# Tuning a nanobody against a Psathyrellaceae DRBM domain

Target, from a Psathyrellaceae DRBM domain-containing protein: MPEIPVTALHNYMQNRGMLHLLSYADIPSGPCDQQVWTIQCKINGAVMGVGTGRDKQQARRLAAQQALQVIRSESH

Starting nanobody (VHH): EVQLVESGGGLVQAGGSLRLSCAASGRTSSISSFGWFRQAPGKERTFVARIIRSSGNTYYADSVKGRFTISRDNAKNTVYLQMNSLKPEDTAIYYCAAFVERPSGILNLYWGQGTQVTVSS

Predicted complex (target, then binder):
């Protein structure tokens, strides 16, 4: 089962004592009926992941996935 | 307990190159990775590149892949950012970061003071 990036990042930050530094900014653009979401995943005030798309939840997952790649010590 | 000092910023024309350096001092043995972030005027500080100190594995933001190269010299506790094919959009204050992982699993993030990079067209 593939890990869910938002949940995985939440758990990683919690286990590292950094959950309080994790936040998301949801930035809409374009007309309401053609809205595109840019989701910024921030850790300690810095953007570490960005997702874009018309599906807000998918954009959030992409942002979390990128942030995980930045903050996690290793990748396999 | 970790101090970071960036250098190498300046003014350069589009298409040009710059090399940034960041020297780490203090309790440097606990640094697990280095990173570069940047902050353009009116924008958030945003990830650019990271290098794992032990493995040398690198990670890049999509906007800089193929143009920027992060590297490190563990003996000098120094991290570098080679920036090629610079664009006006790369204009920002560039910050060095150190990721410090404690044996308990607690992760701390340390920042330098920043160095200005200005790319003119």

The binder's framework lies against a target strand at A46, V47 and M48, with binder E44 forming a salt bridge to the target's K42. CDR2 meets the target's C-terminal helix around V70, just before its R72–H76 tail, while CDR3 reaches target residues R16, M18 and I71.

None of these binders has been made or tested, so all structures and binding effects are predictions. Numbering is sequential along each chain, and every mutation is in the binder.

## The end of the C-terminal helix

The first variant is R50K, in CDR2. The arginine hydrogen-bonds to the target backbone at V70 and R72 and packs against V70 and I71. Introducing R50K increases predicted affinity, making this the running best. Lysine keeps both hydrogen bonds and adds one to the target's Q69 backbone, though it gives up I71, and binder L107 loses a backbone bond to the target's R16. A compact ammonium group probably fits well among the carbonyls exposed at a helix end.

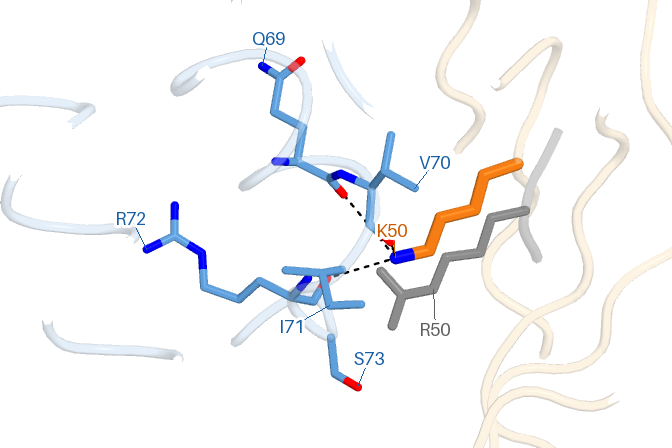
R50K beside target residues Q69 to S73, with the old side chain gray, the new one orange and the target blue. Each close-up shows one of several predicted models, with close polar atoms joined by dashes; a bond that most other predictions lack is treated as absent in the text.

F99V shrinks a CDR3 phenylalanine that rests on the target's V70. It is likely a major setback, and F99 stays. The variant cannot be placed on the target with confidence, so there are no reliable new contacts to read. The ring may fill hydrophobic space or brace CDR3 in a way valine cannot.

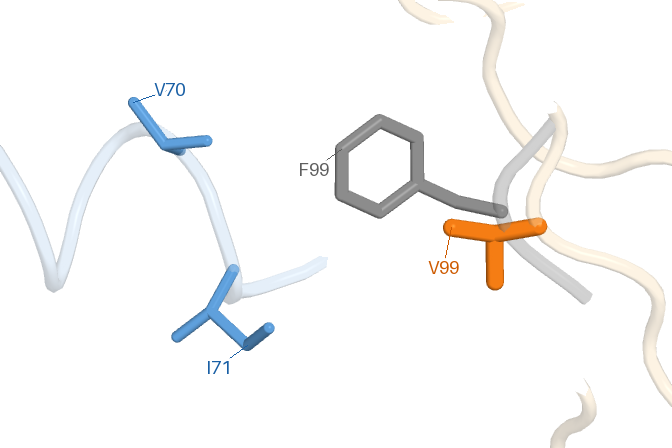
F99V, overlaid on the earlier design's pose, with target residues V70 and I71.

Y59I replaces a CDR2 tyrosine that packs against the target's Q69. Where Y59I is made, modelled affinity climbs, and the mutation joins the running best. Isoleucine only grazes Q69, so the contacts don't explain the gain.

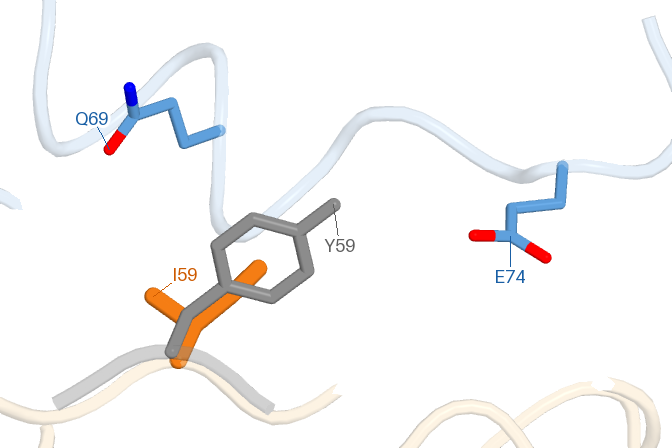
Y59I with target residues Q69 and E74.

## The M18 and Q69 flanks

I106K puts a charge on a CDR3 residue that leans on the target's M18. Predicted binding stays about level, and the mutation is not kept. Lysine still packs on M18, presumably through its aliphatic stem, and binder G105 picks up a backbone hydrogen bond to the target's R16 without evident benefit.

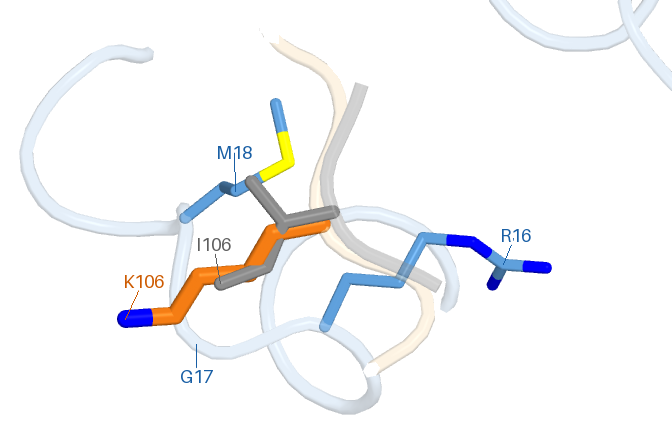
I106K with target residues R16, G17 and M18.

I59T makes position 59 smaller and more polar, where isoleucine has just a glancing contact with the target's Q69. Once I59T is introduced, the computed interaction weakens sharply, so I59 remains. Threonine also skims Q69. Elsewhere, binder F99 gains packing on the target's I71, and binder N57 loses a hydrogen bond to the target's E74. Nonpolar bulk at 59 may matter, but these changes hardly account for so large a drop.

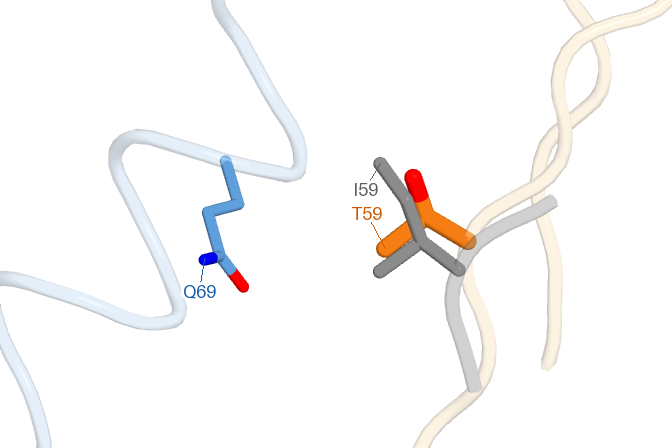
I59T with target residue Q69.

The next variant combines K50R, I59V and L107Y. Beforehand, K50 bonds to the target backbone at V70 and R72, I59 brushes Q69, and L107 packs on M18 and I71. Introducing the trio greatly decreases predicted affinity, and none is kept.

The pose shifts. Arginine still packs on the target's V70 but bonds to the Q69 backbone instead, valine packs on Q69, and tyrosine lies against R16 and M18 while bonding to the I71 backbone. The bond from binder N57 to the target's E74 is lost here too. Restoring arginine plausibly hurts, given the first variant, but the blame can't be assigned to one mutation.

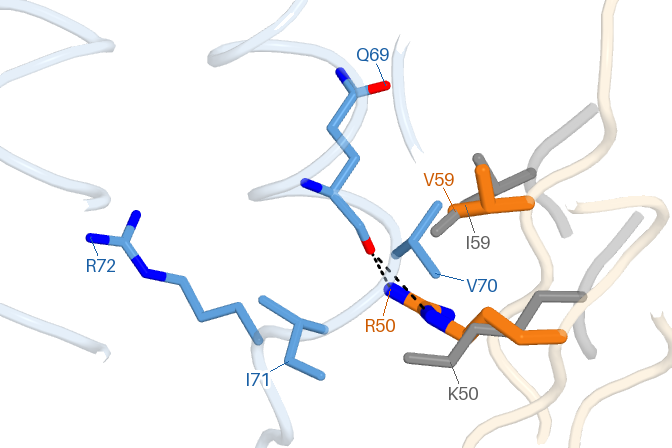
K50R and I59V with target residues Q69 to R72.

## Where the helix meets the tail

E101H changes a CDR3 glutamate that, in the running best, hydrogen-bonds to the target's S73. It is likely an improvement and is carried forward. Histidine bonds to the target's I71 backbone and packs on S73, while binder E44 gains packing on the target's K42. The imidazole can donate a hydrogen bond to a carbonyl, which a charged glutamate cannot, and that may explain the gain. The bond from binder N57 to the target's E74 disappears again, so it seems dispensable.

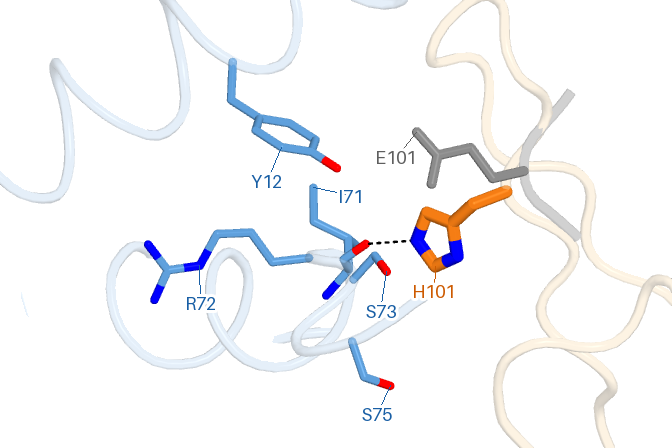
E101H with target residues Y12, I71, R72, S73 and S75.

H101R swaps that histidine, with its contacts to the target's I71 and S73, for a longer, positively charged residue. Where H101R is made, predicted affinity falls, and H101 is retained. Arginine loses both contacts and sits near the target's R16, where like charges probably repel. Binder S32, S33 and K50 all gain polar contacts with the target's E74, but K50 loses the R72 backbone and binder F99 comes off V70.

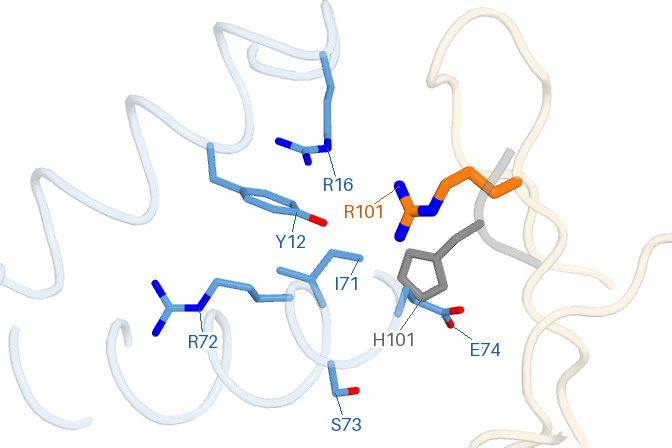
H101R with target residues Y12, R16 and I71 to E74.

## CDR2 along the tail

I52V trims an isoleucine that packs on the target's E74 and S75. Modelled binding stays roughly level, and the running best is unchanged. Valine makes only faint contact with S73 and S75, suggesting that the original packing is worth little.

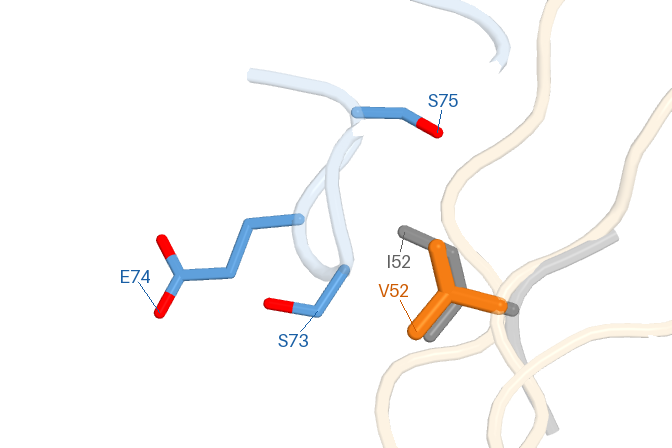
I52V with target residues S73, E74 and S75.

S54D adds a negative charge where serine has no lasting contact with the target. Once S54D is introduced, the predicted interaction is essentially unaltered, so it is not adopted. Aspartate finds no stable partner either.

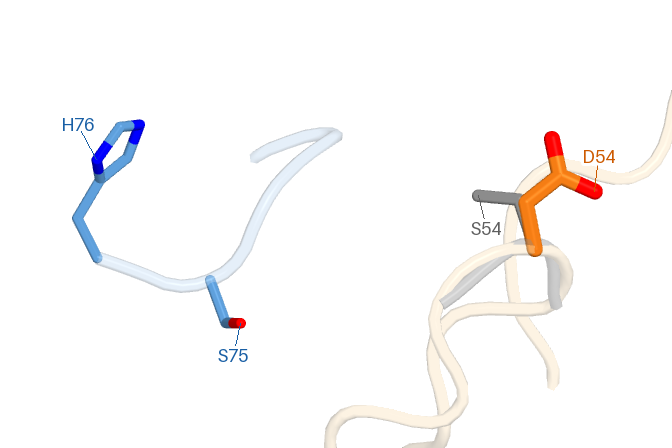
S54D with target residues S75 and H76.

S54R tries the opposite charge on the same unengaged serine. Introducing it leaves computed affinity about the same, and S54 stays. Arginine also makes no consistent contact, so this position probably faces solvent.

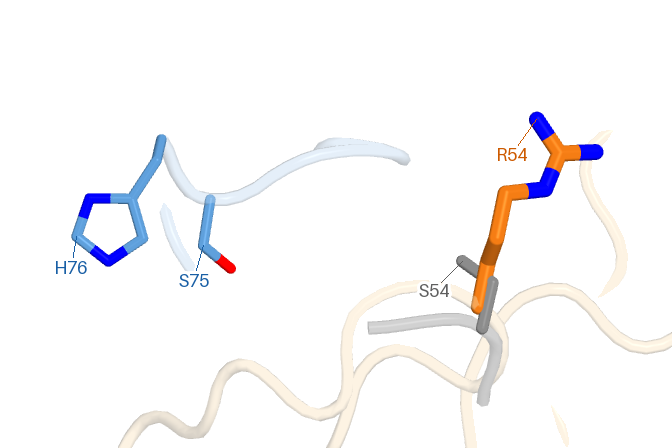
S54R with target residues S75 and H76.

## The M18–I71 patch and the surrounding loop contacts

L107V shortens the leucine that spans the target's M18 and I71. It is likely a wash and is not kept. Valine reaches both residues, although binder E44 loses its packing on the target's K42. The patch seems to accept a smaller hydrophobe.

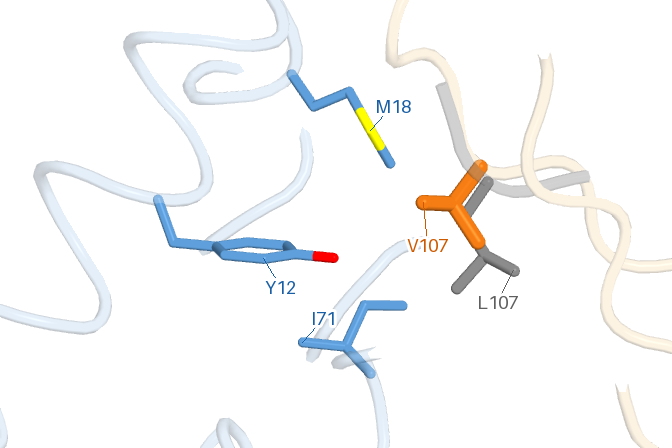
L107V with target residues Y12, M18 and I71.

I52M puts a flexible side chain in place of the isoleucine lying on the target's E74 and S75. Where I52M is made, predicted affinity is more or less preserved, and I52 stays for now. Methionine settles on the target's S73 instead, another sign that the tail cares little which hydrophobe it meets.

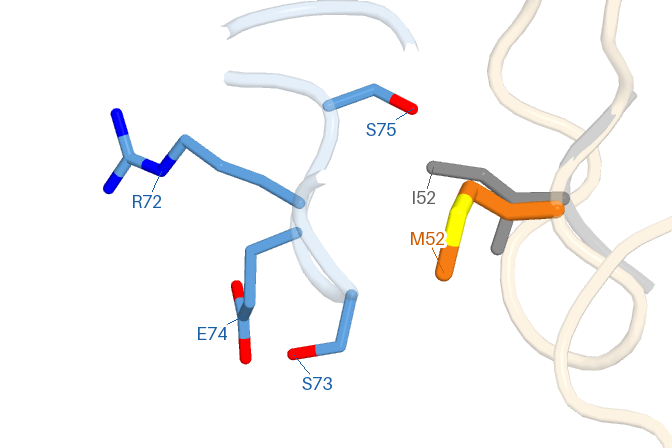
I52M with target residues R72 to S75.

I52T, I106Q and L107F come as one variant. In the running best, I52 packs on the target's E74 and S75, I106 grazes R16 and M18, and L107 covers M18 and I71. Given these mutations, modelled binding rises, and all three are carried forward.

Threonine hydrogen-bonds to the target's S75. Glutamine bonds to the target's R16 backbone and packs on R16 and M18, while phenylalanine keeps M18 and I71 covered. The binder backbone also gains hydrogen bonds, from S104 to the target's R16 and from G105 to its Y12. Polar partners around a preserved hydrophobic contact could explain the gain, but no variant isolates any of these mutations.

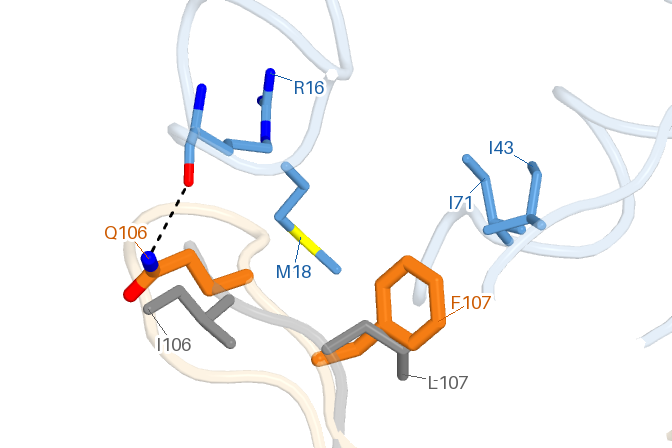
L107F and I106Q with target residues R16, M18, I43 and I71.

I59Y restores the original tyrosine, replacing an isoleucine that now packs on the target's Q69 and V70. Once I59Y is introduced, the predicted interaction holds about steady, and I59 is kept. Tyrosine extends the packing to the target's Q66, but binder S104 and G105 lose their backbone hydrogen bonds. Isoleucine's earlier advantage seems to depend on the rest of the design.

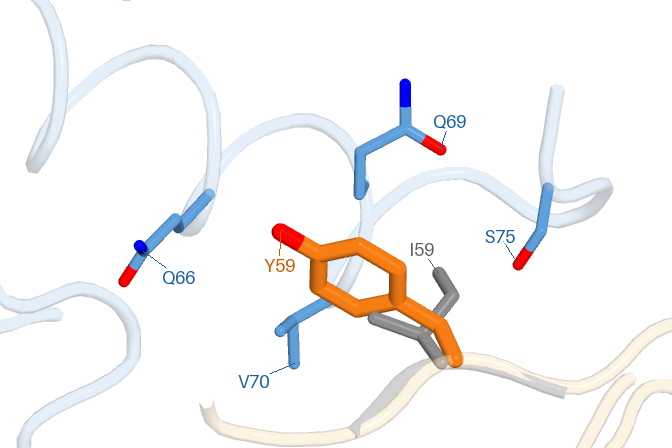
I59Y with target residues Q66, Q69, V70 and S75.

H101K, G105A and L109T together alter CDR3. H101 bonds to the target backbone at I71 and S73, the G105 backbone bonds to Y12, and L109 lightly touches M48. Introducing this set decreases predicted affinity, so it is dropped. Neither lysine nor threonine holds a target contact. The alanine backbone bonds to the target's R16 instead of Y12, and binder S104 loses its own bond to R16. Losing histidine's contacts is a plausible cause, as with H101R, though the other mutations may contribute.

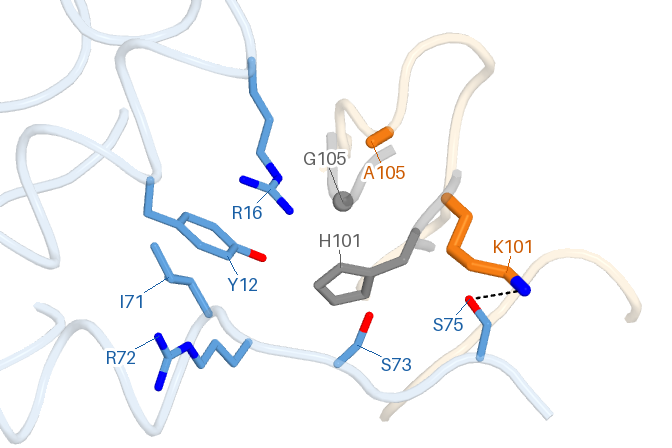
H101K and G105A with target residues Y12, R16, I71, R72, S73 and S75.

## What the target wants

The best design carries R50K, I52T, Y59I, E101H, I106Q and L107F. It has a confidently modelled interface and is predicted to bind far better than the starting nanobody.

Final sequence: EVQLVESGGGLVQAGGSLRLSCAASGRTSSISSFGWFRQAPGKERTFVAKITRSSGNTIYADSVKGRFTISRDNAKNTVYLQMNSLKPEDTAIYYCAAFVHRPSGQFNLYWGQGTQVTVSS

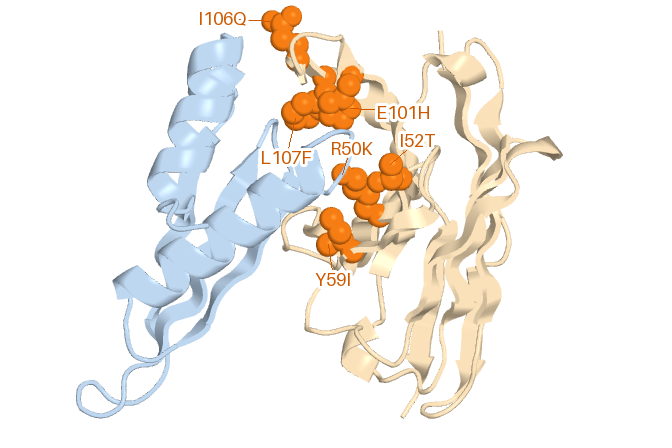
The whole final complex, with the target pale blue, the binder pale orange and side chains that differ from the start as orange spheres.

The predictions favor hydrogen-bond donors aimed at the target backbone from V70 to S73, specifically lysine at binder position 50 and histidine at 101. They also favor keeping F99, although it has no steady target contact in the final model, and a sizeable hydrophobic residue at 59, either isoleucine or, in the later background, tyrosine.

At binder position 107, leucine, valine and phenylalanine all cover the target's M18 and I71. Phenylalanine is favored as part of a set with Q106, which bonds to the target's R16 backbone, and T52, which bonds to its S75. Position 54 accepts either charge.

The framework contacts are never mutated, so their preferences are untested. In the final model, binder R45 and F47 pair with the target's V47 backbone, F37 and W111 pack on its A46, and E44 forms a salt bridge with its K42.

The predictions argue against valine at binder position 99, threonine at 59, and a long, positively charged side chain at 101, close to the target's R16.